Designing a nanobody against glutaredoxin

The target is glutaredoxin from Rhodymeniophycidae.

Target sequence: MALSFVSTLGRLPLSPLGLGRSSARCAVRPRWFASSASIVDNAITENNVMVFSASYCPYCRQVKSLFNELDVDHTVWELDERADGDDIKGVLLEKTGQRTVPNVFIGGKHVGGCDDTMALYDGGKLLGMVNA

Starting nanobody, numbered sequentially along the chain: QVQLVESGGGVVQAGGSLRLSCAASGSIRRILGMAWYRQAPGNVRRLVAAIINYLPSINYEDSVRGRFTISRDNAENTVSLQMNSLKPEDTAIYYCNVKALLREGFRVEDSWGQGTQVTVSS

In silico complex, binder last:
């Protein structure tokens, strides 16, 4: 699609290598962030229970086991097994402030990690959130 | 709803043994956890031992570890507490607690037994 530049024929901006029409790169997110942000947003909105996980993580296993025991359908992305796993973790950190897995969303809302999910369950609120 | 039937309490001399049993029945899709609590006179009800399906290890109160053993019979939805080397401090009403996912309404019910008295004489 270099020819999408056809629409910019008279204004093909040469990306300056060096100091041409320089732009400050401070506070600019990497280019990969926009596509990874869309991927993460879609996962969260398209799955009522969305669990970002690592396959080796015992806390991730506890959360998955809880949902299985409750017969709650849930979607799991094992970030250590995905090529874009680190990009997804970066998006999640930006969206939620949480660096860690498990990272749980229910109904598009951020629940948090294992402790947060167990607190909702222990308080009798988890299934209500799932079924909302 | 879940019905609990407790048995096995009584009077025993110090150093003796008792086995408590609790059978759960009703419209149960899955037992999520089974536990024993106890309440001594003038005190709050406290956890003794629990088997919780999504946790890898059995949880025991420190004072009973090594003396009491909780076990579960999945075929009969029964939890038992084998109590060995009993002490007068173990005197209490023991309560069965069951959390169950119900067949109807996609709900978790937290059910309690009536309590069974355990008295350990010196």

Every structure here, and every gain, loss or lack of change, is a computed estimate and not a measurement.

1. The first variant changes the nanobody's Leu32 to Met, Asn53 to Asp, Phe106 to Tyr and Val108 to Ile, and is predicted to be strongly deleterious. It cannot be placed reliably on the target, so only the old contacts offer clues. Leu32 in CDR1 lies against the target's Glu69 and Leu70, and Asn53 in CDR2 hydrogen bonds to Glu69, while the two CDR3 residues only graze the surface. Asp53 would put a negative charge beside that glutamate, a plausible problem, though no swap is tested alone. The starting design remains the baseline.

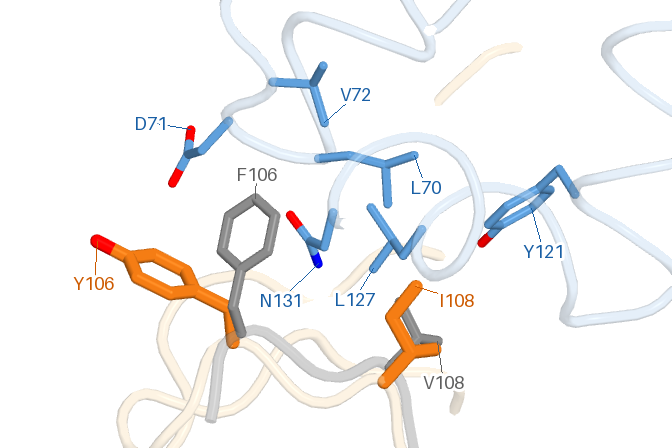
Phe106 to Tyr and Val108 to Ile, overlaid on the baseline pose near the target's Leu70, Asp71, Tyr121 and Leu127, with old side chains gray, new ones orange and target residues blue. The close-ups each come from a single predicted structure, whose polar contacts are dashed; the text goes by what most predictions agree on, which may be fewer bonds.

2. Swapping Arg30 to Tyr, Tyr54 to Lys, Leu55 to Asp and Leu101 to Ile gives a variant predicted to bind far more weakly. In the baseline, Arg30 forms a salt bridge with the target's Asp71 and a hydrogen bond to the backbone of Glu69. Tyr54 covers a largely nonpolar patch formed by the target's Ser65, Leu66, Met118 and Tyr121, while Leu55 rests on Gln62 and Leu101 on Leu70. The variant has no dependable pose. Losing a salt bridge and bringing charges onto nonpolar surface could both contribute, and the swaps are dropped.

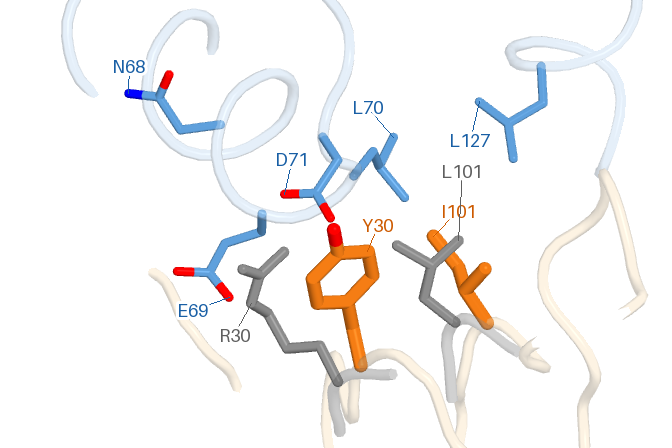
Arg30 to Tyr and Leu101 to Ile, overlaid on the baseline pose beside the target's Glu69, Leu70 and Asp71.

3. Leu32 to Arg, Tyr54 to Gln and Leu101 to Tyr are together predicted to be highly deleterious. No convincing complex emerges, and the baseline stands. All three original side chains lie against a target leucine, Leu66 for Tyr54 and Leu70 for the other two. Each replacement brings a polar or charged group that is costly to bury without a partner, which may explain the loss.

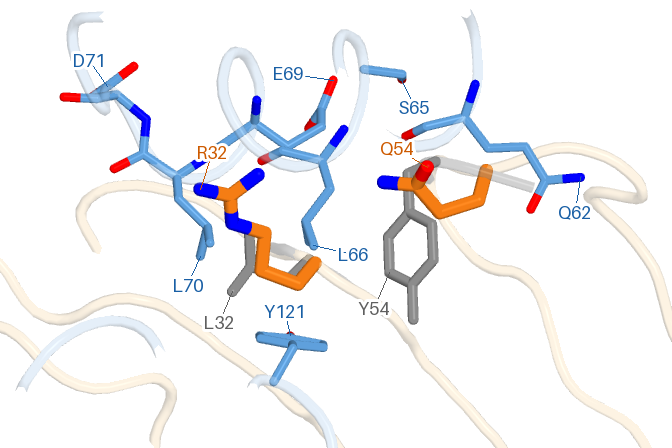
Tyr54 to Gln and Leu32 to Arg, overlaid on the baseline pose among the target's Ser65, Leu66, Glu69, Leu70 and Tyr121.

4. Tyr54 to Phe, on its own, is predicted to be beneficial. The ring still sits against the target's Ser65, Leu66, Met118 and Tyr121, and the nanobody's Lys99 in CDR3 now reaches Tyr121 too. The only chemical difference is the missing hydroxyl. Tyr54 showed no hydrogen bond to the target, so the likely reading is that this patch prefers a ring with no polar group to accommodate. This variant becomes the baseline.

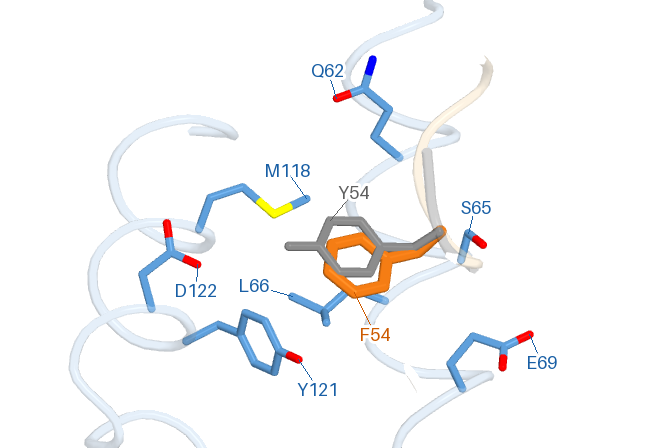
Tyr54 to Phe, with the target's Ser65, Leu66, Met118 and Tyr121.

5. A variant carrying Arg30 to Lys, Leu32 to Met, Gly105 to Pro and Arg107 to Glu is predicted to bind more tightly. Lys30 keeps the salt bridge and backbone hydrogen bond that arginine makes with the target's Glu69 in the baseline, though it gives up the close packing there and the bridge to Asp71. Met32 meets the target's Glu69, Leu70 and Tyr121, just as leucine does. In CDR3, position 105 stays clear of the target and position 107 still only brushes Leu127. Elsewhere, the nanobody's Lys99 gains a hydrogen bond to the backbone of Asp122 and its Phe106 settles against Leu127, while Asn53 loses its hydrogen bond to Glu69. Proline may stiffen CDR3 in a useful shape, but the credit cannot be divided. All four swaps enter the baseline.

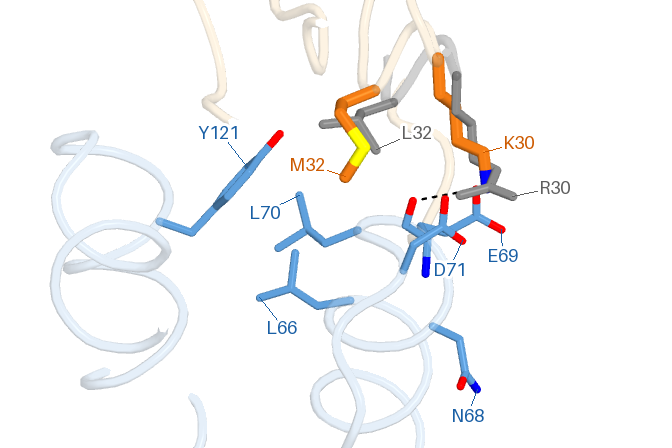
Arg30 to Lys and Leu32 to Met, with the target's Glu69, Leu70, Asp71 and Tyr121.

6. With Asn53 to Gly, Lys99 to Ala and Glu107 to Ile, predicted binding falls sharply. The variant has no reliable placement and is discarded. Glycine removes the side chain that leans on the target's Glu69, and alanine can neither stretch along Tyr121 nor supply lysine's amino group to the Asp122 backbone. These losses seem likelier causes than the swap at 107, which has little contact to lose.

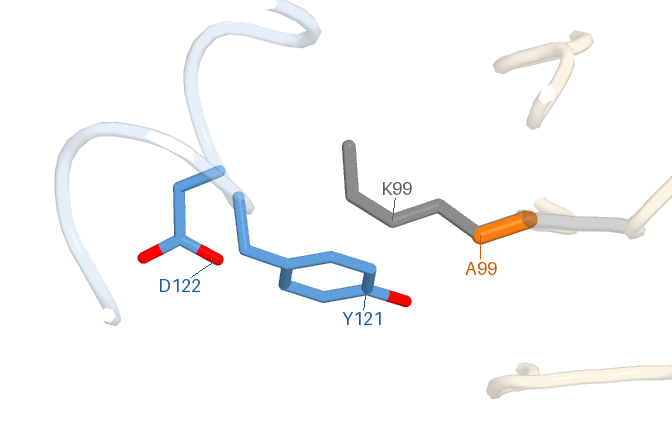
Lys99 to Ala, overlaid on the baseline pose next to the target's Tyr121 and Asp122.

7. The single CDR3 swap Leu101 to Phe is predicted to be strongly deleterious. Locally it looks attractive: the ring keeps leucine's contact with the target's Leu70 and adds Leu127, and the nanobody's Asn53 regains its hydrogen bond to Glu69. But Arg29 no longer nestles against the target's Asp71, Leu55 leaves Gln62, and Lys99 loses its bond to Asp122. Losses in all three CDRs suggest that the larger side chain shifts how the whole nanobody sits. Leu101 stays.

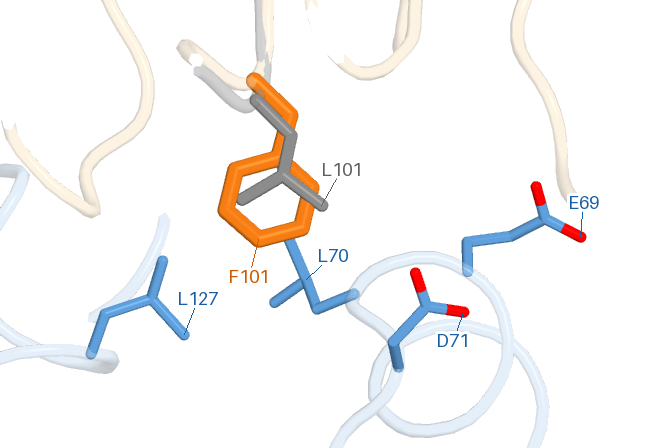
Leu101 to Phe, with the target's Glu69, Leu70, Asp71 and Leu127.

8. Leu101 to Arg is predicted to bind much more weakly than the baseline. Arginine still touches the target's Leu70, and it adds a hydrogen bond to that residue's backbone and a salt bridge with Asp71. Meanwhile the nanobody's Arg29 loses its packing against Asp71, and Phe106 loses its hold on Leu127. As with phenylalanine, a bigger residue appears to gain contacts at the expense of others, so leucine is kept.

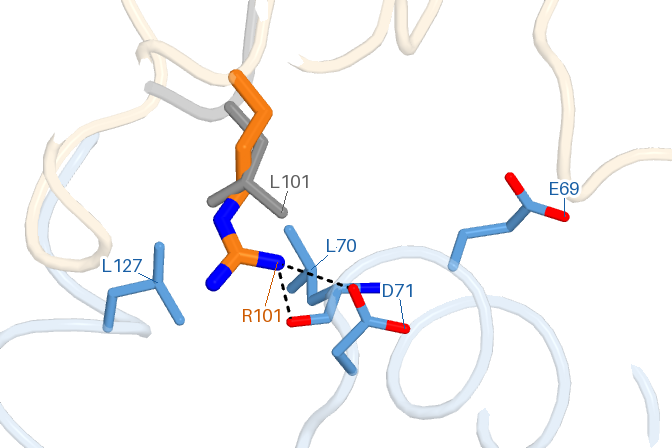
Leu101 to Arg, with the target's Glu69, Leu70, Asp71 and Leu127.

9. Combining Phe54 to Leu, Leu101 to Arg and Phe106 to Ser is predicted to be severely deleterious. No trustworthy pose is found, and nothing is carried forward. Arg101 is already costly alone, and here the nanobody also gives up the ring over the target's Leu66 and Met118 and the ring against Leu127. How much those two swaps add to the damage is unknown.

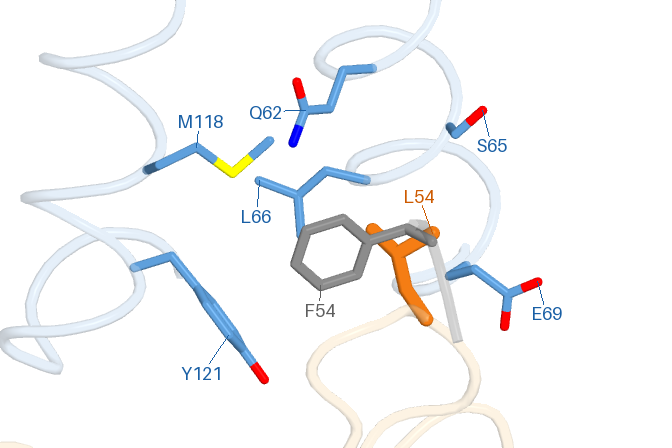
Phe54 to Leu, with the target's Ser65, Leu66, Met118 and Tyr121.

10. This variant takes Met32 to Leu, Leu55 to Val, Lys99 to Arg and Leu101 to Phe, and its predicted binding is far weaker. It finds no well-defined position on the target and is set aside. Phe101 could be enough to explain that, given its effect alone. The other swaps are conservative, but they alter the side chains touching the target's Glu69, Leu70, Gln62, Tyr121 and Asp122, and their own effects stay hidden.

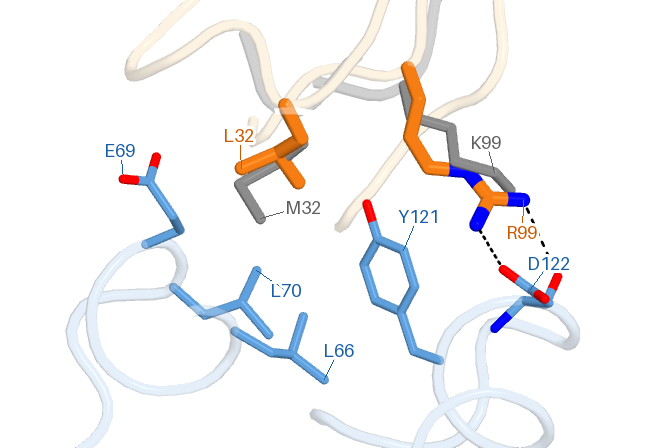
Met32 to Leu and Lys99 to Arg, with the target's Glu69, Leu70, Tyr121 and Asp122.

11. Phe54 to Trp is predicted to be deleterious, though less so than the other losses so far. Tryptophan touches the target's Ser65, Leu66, Met118 and Tyr121, as phenylalanine does, so the contacts do not explain the drop. Perhaps the larger ring fits less well, or its NH group, like tyrosine's hydroxyl, finds no partner. The baseline keeps Phe54.

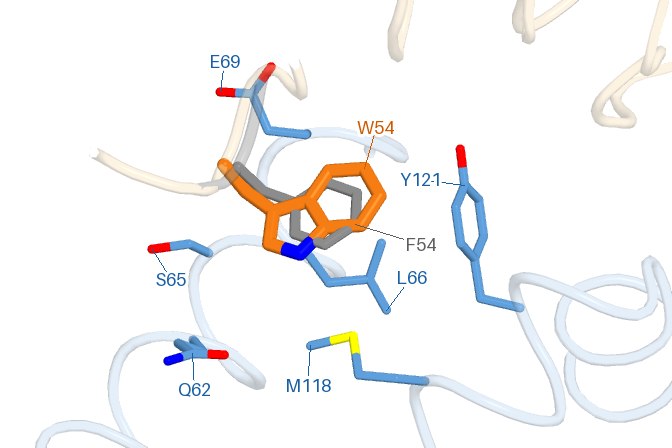
Phe54 to Trp, with the target's Ser65, Leu66, Met118 and Tyr121.

12. Arg29 to Lys, Phe54 to Leu and Phe106 to Asn yield a variant predicted to bind far more weakly. Its pose is too uncertain to interpret, and the baseline is unchanged. Lysine retains the charge that Arg29 in CDR1 uses to pair with the target's Asp71, but lacks arginine's broad, flat end. The other swaps remove the rings that meet the target's Leu66 patch and Leu127. Reduced nonpolar coverage is a reasonable suspect, although it is not isolated.

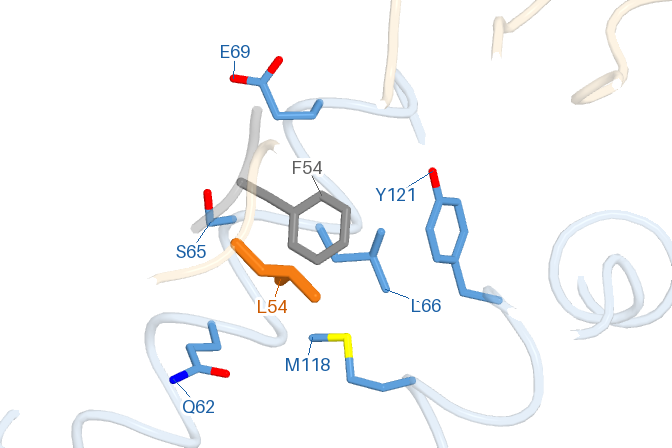
Phe54 to Leu, overlaid on the baseline pose near the target's Ser65, Leu66, Met118 and Tyr121.

13. Changing Arg29 to Glu, Phe54 to Tyr and Phe106 to Leu is predicted to be strongly deleterious. Where arginine forms a salt bridge with the target's Asp71, Glu29 makes no lasting contact, as might be expected of like charges. Tyr54 covers the usual patch but restores the hydroxyl disfavored in variant 4, and Leu106 only skims the target's Leu127. The nanobody's Lys99 also loses its bond to Asp122, and Leu101 comes away from Leu70. The interface seems to loosen in several places, and none of the swaps is kept.

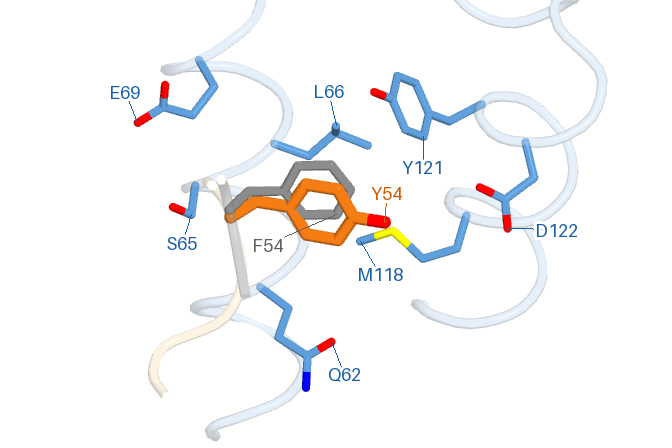
Phe54 to Tyr, with the target's Ser65, Leu66, Met118 and Tyr121.

14. Phe54 to Val is predicted to weaken binding greatly. This one swap leaves the nanobody without a credible pose. Valine is nonpolar, but short and branched near the backbone, and probably cannot span the target's surface from Ser65 and Leu66 across to Met118 and Tyr121. Hydrophobicity alone appears insufficient here, and Phe54 remains.

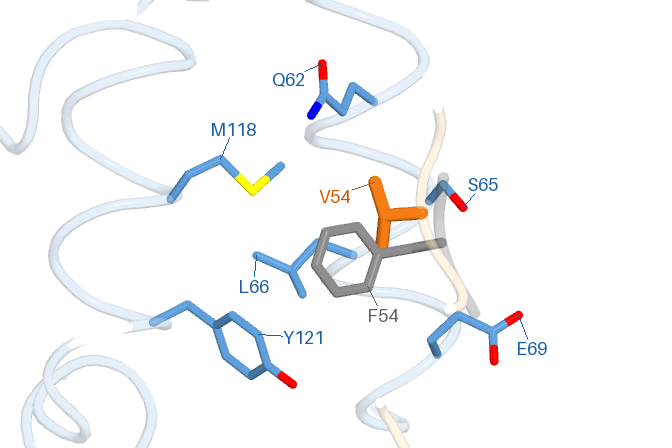
Phe54 to Val, with the target's Ser65, Leu66, Met118 and Tyr121.

15. Gly33 to Ser, Glu104 to Asp and Phe106 to Trp are jointly predicted to be beneficial. Positions 33 in CDR1 and 104 in CDR3 have no persistent contact with the target before or after. Phe106 rests only on the target's Leu127, whereas Trp106 also spreads over Asp71, Val72 and Asn131 and hydrogen bonds to the backbone of Leu70. Tryptophan offers both a wide face and an NH donor, and this site seems able to use both. It is the likeliest source of the gain, though the other swaps could help by shaping the loops. All three join the baseline.

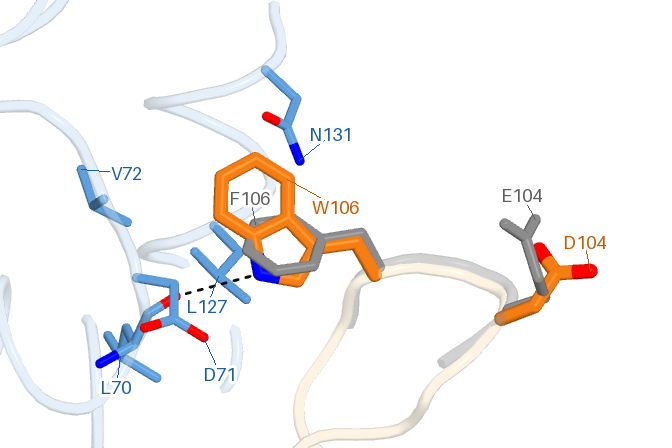
Phe106 to Trp and Glu104 to Asp, with the target's Leu70, Asp71, Val72, Leu127 and Asn131.

16. Lys30 to Arg, Leu55 to Glu and Glu107 to Tyr are predicted to be highly deleterious as a set. No reliable complex is obtained, so the baseline holds. In that baseline, Lys30 lies along the target's Glu69, bonds to its backbone and forms salt bridges with both Glu69 and Asp71. Arginine made the same contacts earlier, and position 107 hardly meets the target. Suspicion therefore leans toward Glu55, which replaces the leucine against Gln62 with a negative charge near an acidic surface, but the swaps are not separated.

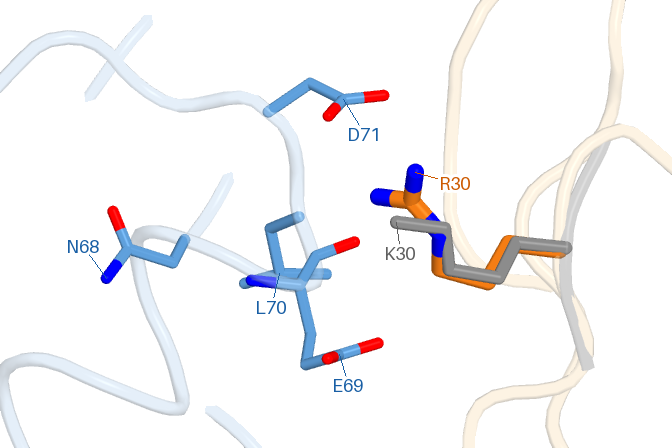
Lys30 to Arg, overlaid on the baseline pose beside the target's Asn68, Glu69, Leu70 and Asp71.

The best design overall is variant 15, which has a confidently modelled interface and is predicted to bind much more tightly than the start. It carries Arg30 to Lys, Leu32 to Met, Gly33 to Ser, Tyr54 to Phe, Glu104 to Asp, Gly105 to Pro, Phe106 to Trp and Arg107 to Glu.

Final sequence: QVQLVESGGGVVQAGGSLRLSCAASGSIRKIMSMAWYRQAPGNVRRLVAAIINFLPSINYEDSVRGRFTISRDNAENTVSLQMNSLKPEDTAIYYCNVKALLRDPWEVEDSWGQGTQVTVSS

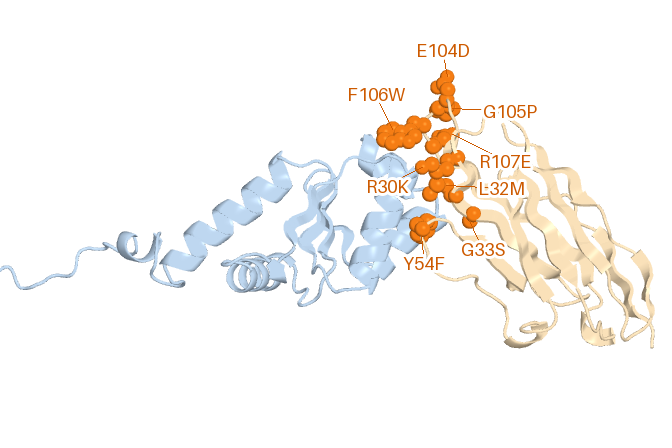
The whole final complex, with the target pale blue, the nanobody pale orange and the side chains that differ from the start as orange spheres.

For this target, the predictions favor two aromatic anchors with positive charge alongside. At nanobody position 54, phenylalanine suits the target's Ser65, Leu66, Met118 and Tyr121 better than tyrosine or tryptophan, and far better than valine. At 106, the best design uses tryptophan to cover the target's Asp71, Val72, Leu127 and Asn131 and bond to the Leu70 backbone. Its Met32 and Leu101 provide moderately sized nonpolar side chains around the target's Leu70. Arg29 and Lys30 complement the acidic Glu69 and Asp71, and Lys99 reaches Tyr121 and the Asp122 backbone. Smaller contacts come from the nanobody's Asn53, Leu55 and Val108, against Glu69, Gln62 and Tyr121 respectively.

The predictions argue most clearly against valine at 54 and against enlarging Leu101 to phenylalanine or arginine, even though both add contacts. On the weaker evidence of combined swaps, they also disfavor acidic residues at 29, 53 and 55, trimming Lys99, and replacing either aromatic anchor with a smaller or polar side chain.